The surface of the bacterial RNA-binding protein KhpA covered by this antibody Fv comprised a helical face, a glycine-rich loop and the neighbouring β-strand. It combined aliphatic side chains with several arginines and a few acidic residues.

Target sequence: MKEFVEYIIKSLVEHPEDVSVSESTGEKSIVLEIRVKESDIGLVVGRQGNTIMSVRRLVNAVGRKQGKTVRVSIIE

Starting Fv: VH: QVQLVQSGAEVKKPGASVKVSCKAFGYTFTKYFIHWVRQAPGQGLEWVGWIAPRIDDTRYAQKFQGRVTMTRDTSISTAYMELSRLRSDDTAVYYCARSGYGSSLPFDSWGQGTMVTVSS VL: DIQMTQSPSSVSASVGDRVTIACQASQYIFDDLNWYQQRPGKAPQLLIYKASTLQSGVPSRFSGSGSGTDFTLTINSLQPEDFATYYCQQSDYRSFTFGGGTKLEIK

Computed backbone of the complex, before any changes:
């Protein structure tokens, strides 16, 4: 899951070399934390927040097969 | 210390516009969303919209779409909300608040509020 | 879009009591829920974010729980400064909806 999100985010930003995604897995949840260059945060969020919400929906569909809720956050 | 300082109270007639300011102190203005929230007398909180000051991106609650405009001036760390075609049910305290981009987008700092009264 | 139903609308309690406030979302919101305290005449203040994480400086007598659609704020051993109105808030990048509020009054 981390690698999937990392691939998408690297494809969206101007500085893919500064992208990192960490994954923490708990009993009922998976937490994905996205770090990008500050100037790229807007590209990850997307116009009116639409891009990041689409990413969150996709990863939660995958997580539901594992019985888990996936949270995607941008680290500041 | 993070602080949001808003412009003073306004009294307007129906049909007019109001522009409320929110000046940010104690943090990097362009790293956070600025949200606007209103509260009618004796009522709950109602989200109006956000602005992302770095790229001048905005999102408005559907109820306000077409009547609200959010802008900013990054050189003075100030956000603005303008509400047009005012009516009496727009009478409320208008707050600005900031949030980061992470974890449930909590509003971790709030302005003091600006009372806007719309009466004939 | 998303409606947040908060209950009760008011509660009377005494110092030292335990109070529980419920918040229900009209659709699944994961843990994208925050709690705020608003004292009379003041701006709201953040208490809890991500359903259960206490904001820095918030006393440990406050706790949050829940995920999905059903959320709870609990205040253990009420103090005089806790008499205020409490709001839950659903938030993501596109939608920010507050509950109707719960006024906590001294008995």
């Amino acid at each position: 899951m981390k690698e999937f999100v990392e691939y998408i985010i690297k494809s969206l930003v101007e500085h893919p070399e500064d992208v990192s995604v960490s994954e923490s897995t708990g009993e009922k949840s998976i937490v994905l934390e996205i770090r990008v260059k500050e100037s790229d945060i807007g590209l990850v969020v997307g116009r009116q927040g639409n891009t990041i919400m689409s990413v969150r929906r996709l990863v939660n569909a995958v997580g539901r097969k594992q019985g888990k809720t996936v949270r995607v956050s941008i680290i500041e | 210390q993070v602080q949001l300082v808003q412009s003073g109270a306004e009294v307007k007639k129906p049909g007019a516009s109001v522009k409320v300011s929110c000046k940010a102190f104690g943090y990097t203005f362009t790293k956070y969303f600025i949200h606007w929230v209103r509260q009618a007398p004796g009522q709950g909180l109602e989200w109006v919209g956000w602005i992302a000051p770095r790229i001048d991106d905005t999102r408005y609650a559907q109820k306000f779409q077409g009547r609200v405009t959010m802008t900013r001036d990054t050189s003075i760390s100030t956000a603005y909300m303008e509400l047009s075609r005012l009516r009496s049910d727009d009478t409320a305290v208008y707050y600005c608040a900031r949030s980061g981009y992470g974890s449930s987008l909590p509003f971790d700092s709030w302005g003091q509020g600006t009372m806007v009264t719309v009466s004939s | 879009d998303i409606q947040m139903t908060q209950s009760p609308s008011s509660v009377s309690a005494s110092v030292g009591d335990r109070v529980t406030i419920a918040c229900q979302a009209s659709q699944y919101i994961f843990d994208d829920l925050n709690w705020y305290q608003q004292r009379p005449g003041k701006a709201p203040q953040l208490l809890i974010y991500k359903a259960s994480t206490l904001q820095s400086g918030v006393p440990s007598r406050f706790s949050g729980s829940g995920s999905g659609t059903d959320f709870t704020l609990t205040i253990n051993s009420l103090q005089p400064e806790d008499f205020a109105t409490y709001y839950c808030q659903q938030s993501d990048y596109r939608s920010f909806t507050f509950g109707g509020g719960t006024k906590l009054e001294i008995k």

All structures and all changes in binding described here came from computation, not experiment. Residues are numbered sequentially along each chain rather than by an antibody scheme. Binder residues carry the prefix VH or VL, and unprefixed residues belong to KhpA. Each variant was made from and compared with the current lead, initially the starting Fv, which had no reliable modelled pose.

## Variant 1: CDR-H3

For binding to the target, VH Gly100→Ser + VH Ser103→Arg was predicted to be detrimental. The pair removed a flexible glycine and added a long cationic side chain. Neither this variant nor its parent could be placed reliably, so no contacts explained the result. The starting Fv was retained.

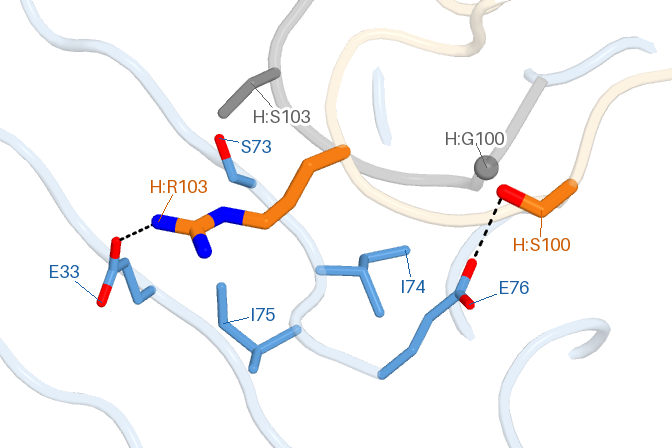
VH Gly100→Ser + VH Ser103→Arg with target Ser73, Ile74, Ile75 and Glu76; in close-ups, old side chains are gray, new ones orange and target residues blue. Throughout, dashed lines are the polar contacts of just the one model drawn; the text goes by what most predictions agree on, which may be fewer bonds.

## Variant 2: CDR-H3 and CDR-L3

The VH Pro106→Arg + VL Arg94→Gln change was predicted to help binding greatly. A defined pose emerged, in which VL Gln94 hydrogen-bonded to Asn50, Arg57 and the Gln48 backbone and rested against Met53. A neutral amide plausibly suited the neighbourhood of Arg57 better than another positive charge. VH Arg106 made no persistent contact, although removing the proline may have reshaped CDR-H3. Both replacements were carried forward.

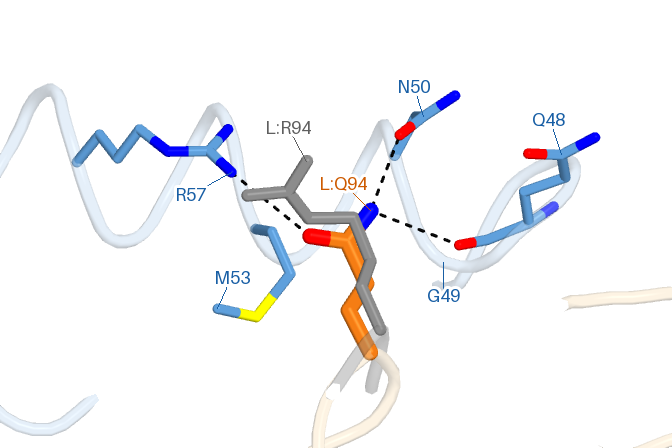
VL Arg94→Gln with target Gln48, Asn50, Met53 and Arg57.

## Variant 3: CDR-L2 and CDR-L3

Predicted affinity for the target after VL Lys50→Glu + VL Gln94→Ser was reduced. VL Glu50 removed a positive charge near Arg71 but formed no lasting interaction. VL Ser94, probably too short, kept none of the glutamine's contacts. Hydrogen bonds from VH Gly102 to Glu76 and from VH Ser103 to Ile74 also disappeared, and the pair was dropped.

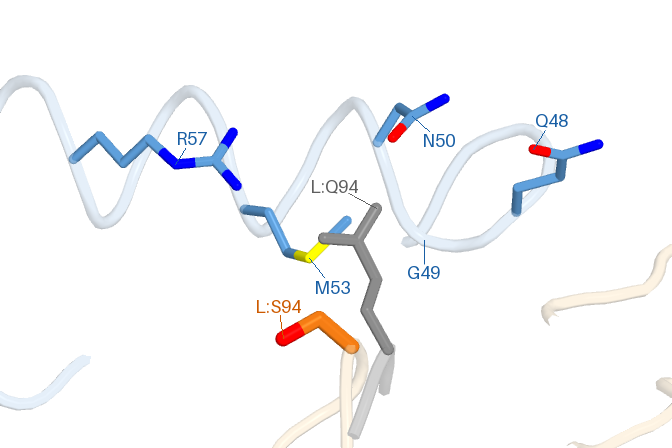
VL Gln94→Ser with target Gln48, Asn50, Met53 and Arg57.

## Variant 4: CDR-H2 and CDR-H3

For target binding, VH Ile55→Asp + VH Tyr101→Leu was computed to be strongly detrimental. In the current lead, VH Ile55 only grazed Arg47, whereas VH Tyr101 lay against Ile41 and hydrogen-bonded through its backbone to Glu76. Disturbing this CDR-H3 contact may have mattered, but the variant had no dependable pose to confirm it and was set aside.

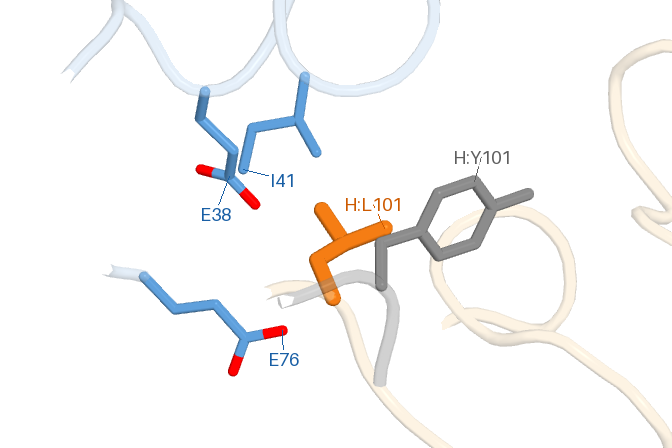
VH Tyr101→Leu, overlaid on the earlier design's pose, with target Glu38, Ile41 and Glu76.

## Variant 5: CDR-L3

The VL Tyr93→Gly + VL Gln94→Gly change was predicted to hurt binding severely. It removed both the ring covering Val45 and Ile52 and the amide linking Gln48, Asn50 and Arg57. Consecutive glycines probably loosened the loop as well. The binding mode became uncertain, and the current lead was kept.

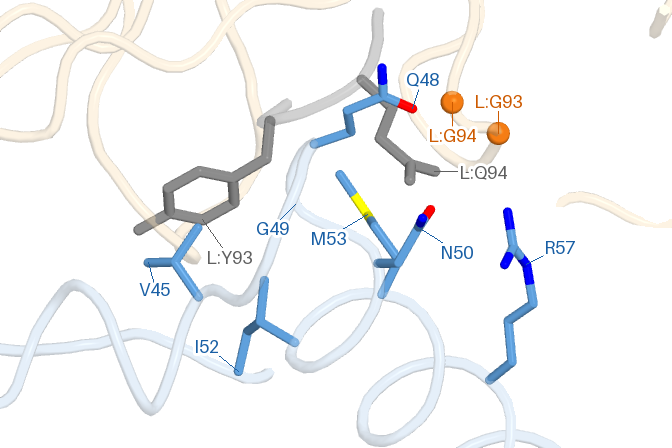
VL Tyr93→Gly + VL Gln94→Gly with target Val45, Gln48, Asn50, Ile52 and Arg57.

## Variant 6: CDR-L1 and CDR-L3

Modelled affinity after VL Tyr28→Arg + VL Asp92→Phe was sharply reduced. VL Tyr28 had contacted Thr69, while VL Asp92 had lain against Met53 and formed a salt bridge with Arg56. Removing an acid and adding a base likely suited this arginine-rich surface poorly. The variant could not be placed with confidence and was discarded.

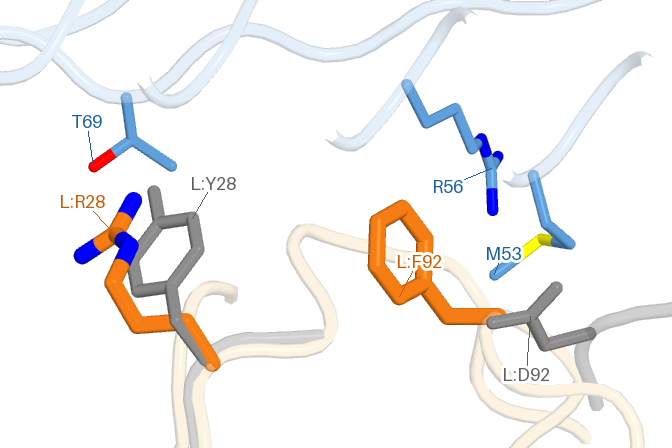
VL Tyr28→Arg + VL Asp92→Phe, overlaid on the earlier design's pose, with target Met53, Arg56 and Thr69.

## Variant 7: CDR-H2 and CDR-L1

For binding to the target, VH Asp56→Leu + VL Asp31→Leu was predicted to be roughly neutral. VH Leu56 gave up only a marginal contact with Arg47, while VL Leu31 exchanged a salt bridge to Arg71 for a faint touch. The hydrogen bond from VH Ser103 to Ile74 was also lost. In possible compensation, VL Lys50 no longer sat near the like-charged Arg71, and VH Lys31 gained packing against Glu38. Neither replacement was kept.

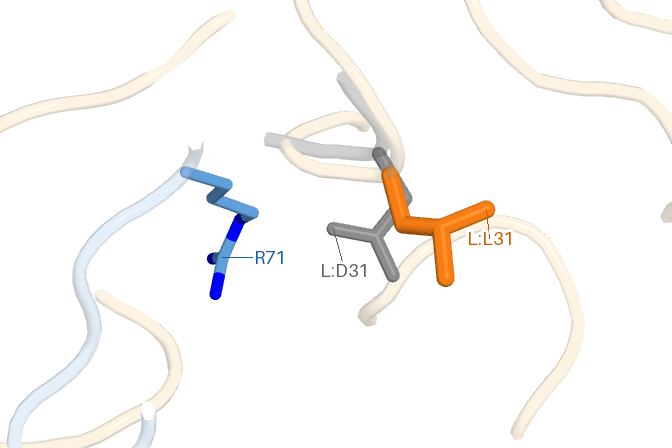
VL Asp31→Leu with target Arg71.

## Variant 8: CDR-H1 and CDR-L3

The VH Lys31→Tyr + VL Tyr93→Phe change was computed to hurt binding greatly, and it was not adopted. The first replacement removed the charge that paired with Glu38. The second removed only a hydroxyl from the ring contacting Val45 and Ile52. The lost salt bridge offered a simple explanation, but with no reliable pose and no separate test, a role for the hydroxyl remained possible.

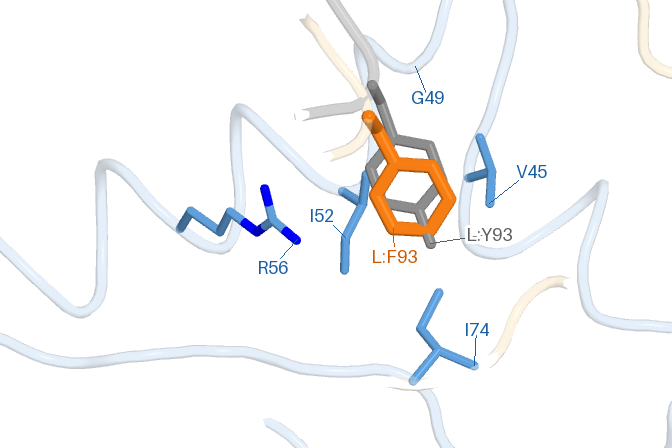
VL Tyr93→Phe with target Val45, Gly49, Ile52, Arg56 and Ile74.

## Variant 9: CDR-H2 and CDR-L2

Expected affinity after VH Asp57→Ser + VL Lys50→His was much reduced. VH Asp57 had nestled against Arg47 and Gln48, hydrogen-bonding to the backbone of the latter, and serine lacked its charge and reach. Histidine might have eased the repulsion between VL Lys50 and Arg71, but no convincing complex was obtained. The current lead stood.

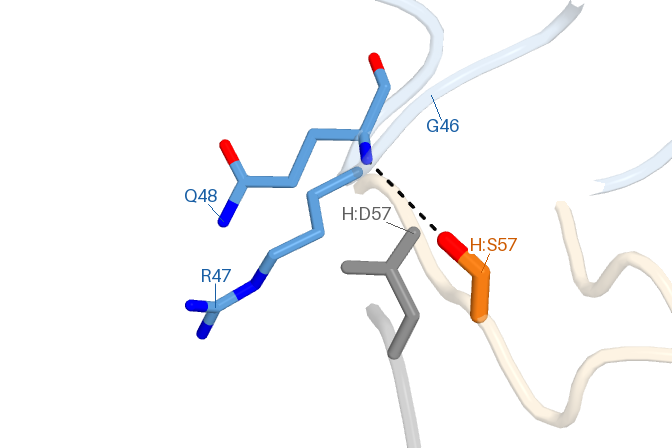
VH Asp57→Ser with target Gly46, Arg47 and Gln48.

## Variant 10: CDR-H2 and CDR-L3

For target binding, VH Asp57→Asn + VL Asp92→Arg was predicted to be highly detrimental. Asparagine preserved the shape of the side chain beside Arg47 but not its charge, and arginine reversed the charge that had paired with Arg56. An electrostatic mismatch was therefore plausible, although the pose was too uncertain to show one. The pair was rejected.

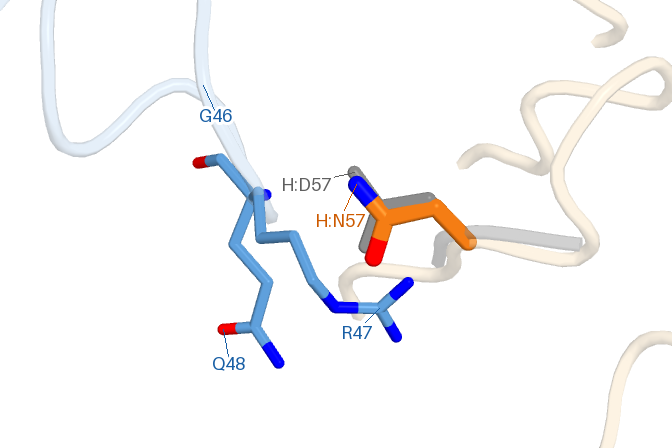
VH Asp57→Asn, overlaid on the earlier design's pose, with target Gly46, Arg47 and Gln48.

## Variant 11: CDR-H2

The VH Ala52→Met + VH Ile55→Asp change was predicted to help binding. Whereas alanine had made no stable contact, the longer VH Met52 just reached Gly42 and Val45. VH Asp55 brushed Gly42 instead of Arg47. Elsewhere, VH Lys31 gained packing against Glu38, and VH Ser103 lost its hydrogen bond to Ile74. These small shifts explained the gain only partly. Both replacements entered the current lead, showing that VH Asp55, also present in variant 4, was acceptable in this setting.

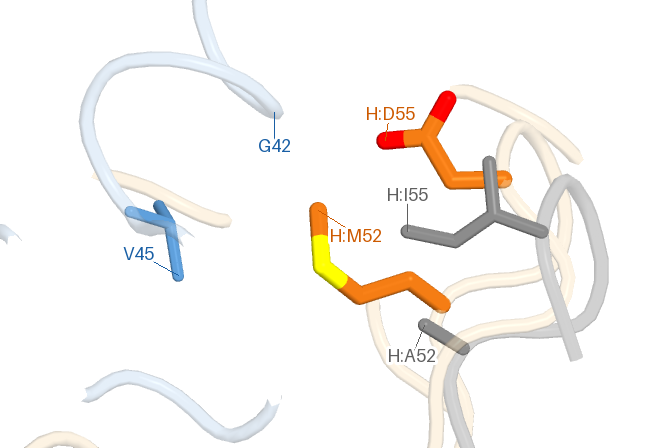
VH Ala52→Met + VH Ile55→Asp with target Gly42 and Val45.

## Variant 12: CDR-H1 and CDR-L3

Computed affinity after VH Lys31→Tyr + VL Tyr93→Phe, now applied to the updated lead, was greatly reduced. Beforehand, VH Lys31 had both packed and paired with Glu38, and VL Tyr93 had covered Val45, Ile52 and Met53. As in variant 8, the pose became unreliable, so the altered CDR-H2 evidently did not compensate. The pair was again dropped.

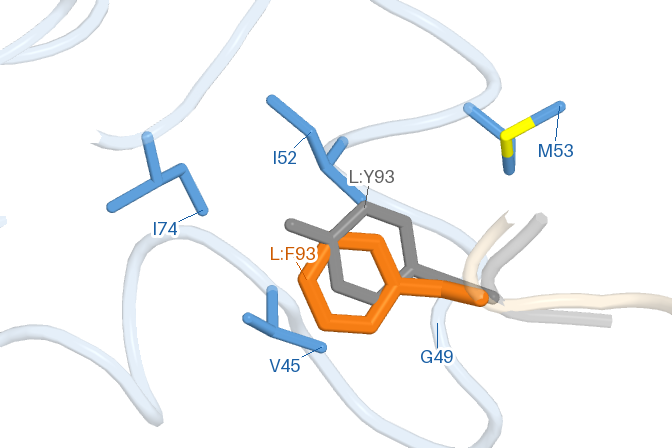
VL Tyr93→Phe with target Val45, Ile52 and Met53.

## Variant 13: CDR-H2 and CDR-L1

For binding to the target, VH Thr58→Ser + VL Phe30→Glu was modelled as about neutral. VH Ser58 skimmed Gln48 just as threonine had. VL Glu30 kept the contacts with Asn60 and Thr69 but lost those with Val70 and Arg71. A negative charge near basic residues may have offset the smaller footprint, although no salt bridge appeared. The current lead was unchanged.

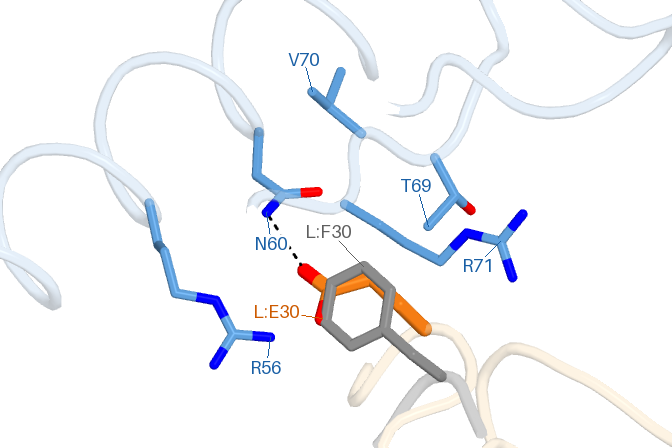
VL Phe30→Glu with target Arg56, Asn60, Thr69, Val70 and Arg71.

## Variant 14: CDR-H2 and CDR-L3

The VH Thr58→Trp + VL Tyr93→Asp change was expected to hurt binding severely. A short carboxylate replaced the ring on Val45, Ile52 and Met53, a nonpolar patch where burying a charge would be costly. Tryptophan may also have crowded Gln48, which threonine had scarcely reached. No well-defined pose remained, and neither replacement was retained.

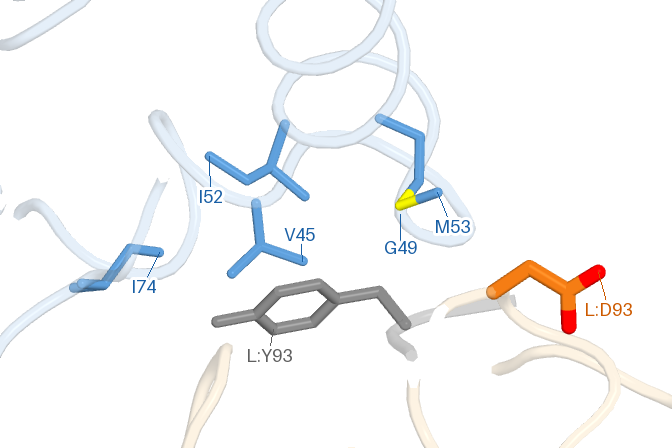
VL Tyr93→Asp, overlaid on the earlier design's pose, with target Val45, Ile52 and Met53.

## Variant 15: CDR-H3

Predicted affinity after VH Tyr101→Leu + VH Gly102→Thr was improved. VH Leu101 kept the Ile41 contact but lost the backbone hydrogen bond to Glu76. Where glycine had offered only a backbone bond to Glu76, VH Thr102 hydrogen-bonded to that residue and packed against it, Ile41, Ile74 and Ile75. This added surface may explain why leucine was accommodated here but not in variant 4, although the backgrounds also differed.

Elsewhere, VH Asp57 regained packing with Gln48 and VL Asp92 its salt bridge with Arg56, while VL Gln94 lost its Gly49 contact and its hydrogen bond to Arg57. Both replacements were carried forward.

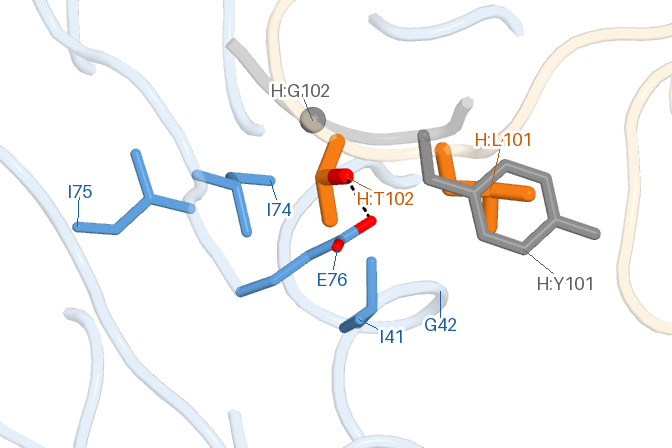
VH Tyr101→Leu + VH Gly102→Thr with target Ile41, Ile74, Ile75 and Glu76.

## Variant 16: CDR-H2 and CDR-L3

For target binding, VH Arg54→Gln + VL Asp92→Tyr was predicted to be strongly detrimental. VH Arg54 had only a glancing contact with Gly42, whereas VL Asp92 had paired with Arg56. As in variants 6 and 10, a bulky, non-acidic replacement for this aspartate coincided with an unresolved pose, implicating the position without isolating it. The variant was discarded.

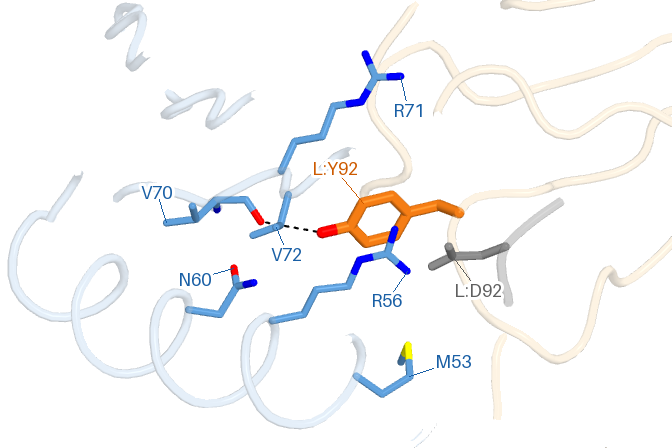
VL Asp92→Tyr with target Met53, Arg56, Asn60 and Arg71.

## Variant 17: CDR-H3 and CDR-L1

The VH Leu101→Met + VL Phe30→Tyr change was computed to help binding. The flexible, unbranched VH Met101 reached Val45 as well as Ile41. VL Tyr30 stayed against Val70 and Arg71 and gave up packing with Ser29, Val31 and Thr69, but it hydrogen-bonded to Asn60 and the Val70 backbone, presumably through its hydroxyl. VL Tyr28 and VL Gln94 recovered contacts with Thr69 and Gly49, respectively. Either replacement could have contributed, and both were kept.

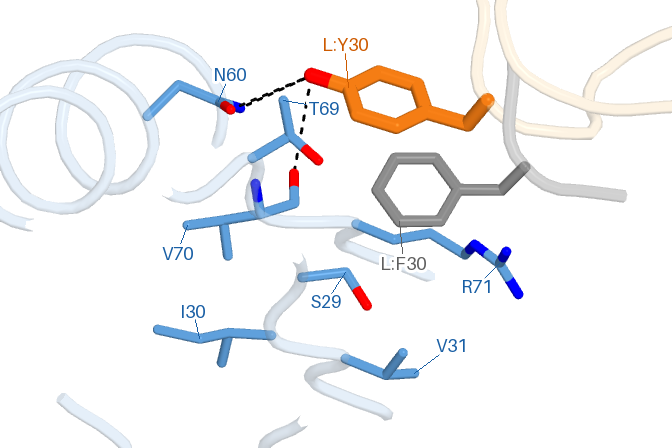
VL Phe30→Tyr with target Asn60, Thr69, Val70 and Arg71.

## Variant 18: CDR-H3

Modelled affinity after VH Thr102→Trp + VH Ser103→Asp was essentially unchanged. In the current lead, VH Thr102 lay against Ile74 and Glu76. Tryptophan added an Ile75 contact and a hydrogen bond to Glu76, without evident net benefit. VH Asp103 preserved the serine's backbone-to-backbone hydrogen bond with Ile74, an interaction that does not directly involve the side chain. The pair was not adopted.

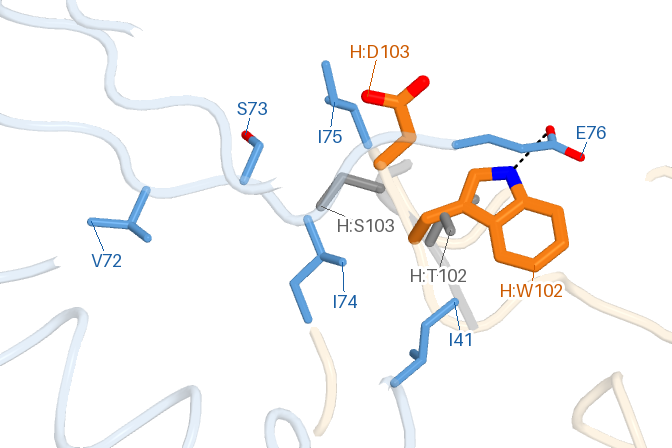
VH Thr102→Trp + VH Ser103→Asp with target Ile74, Ile75 and Glu76.

## Final design and target preferences

Variant 17 was the best design overall, with a confidently modelled interface and far better predicted binding than the starting Fv. It carried VH Ala52→Met + VH Ile55→Asp + VH Tyr101→Met + VH Gly102→Thr + VH Pro106→Arg + VL Phe30→Tyr + VL Arg94→Gln.

Final Fv: VH: QVQLVQSGAEVKKPGASVKVSCKAFGYTFTKYFIHWVRQAPGQGLEWVGWIMPRDDDTRYAQKFQGRVTMTRDTSISTAYMELSRLRSDDTAVYYCARSGMTSSLRFDSWGQGTMVTVSS VL: DIQMTQSPSSVSASVGDRVTIACQASQYIYDDLNWYQQRPGKAPQLLIYKASTLQSGVPSRFSGSGSGTDFTLTINSLQPEDFATYYCQQSDYQSFTFGGGTKLEIK

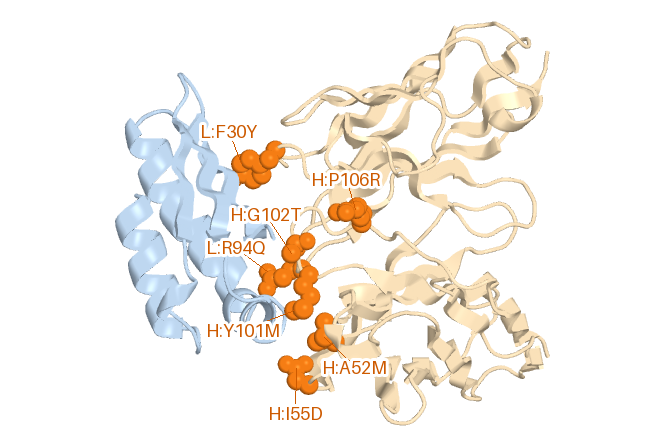
The whole final complex, with KhpA in pale blue, the Fv in pale orange and side chains that differ from the start as orange spheres.

Because replacements were made in pairs, preferences at single positions remained inferences. On the helical face, the predictions favoured a CDR-L3 with a small acid, an aromatic ring and a long neutral amide in succession. VL Asp92 lay against Met53 and paired with Arg56 in some models, though not the final one. VL Tyr93 covered Val45 and Ile52, and VL Gln94 hydrogen-bonded to Gln48, Asn50 and Arg57.

Around this centre, they favoured complementary charges, with VH Lys31 at Glu38, VH Asp57 at Arg47 and, more dispensably, VL Asp31 at Arg71. VH Trp50 and VH Arg59 also held Gln48 but were never varied. A flexible hydrophobic side chain, VH Met101, suited Ile41 and Val45. Along the strand, the models favoured packing by VH Thr102 and VL Tyr28, a backbone hydrogen bond from VH Ser103, and a hydrogen-bonding ring at VL Tyr30.

The predictions disfavoured pairs that shortened VL Gln94, replaced VL Tyr93, or removed the charge of VL Asp92, VH Asp57 or VH Lys31, even when the replacement was chemically conservative.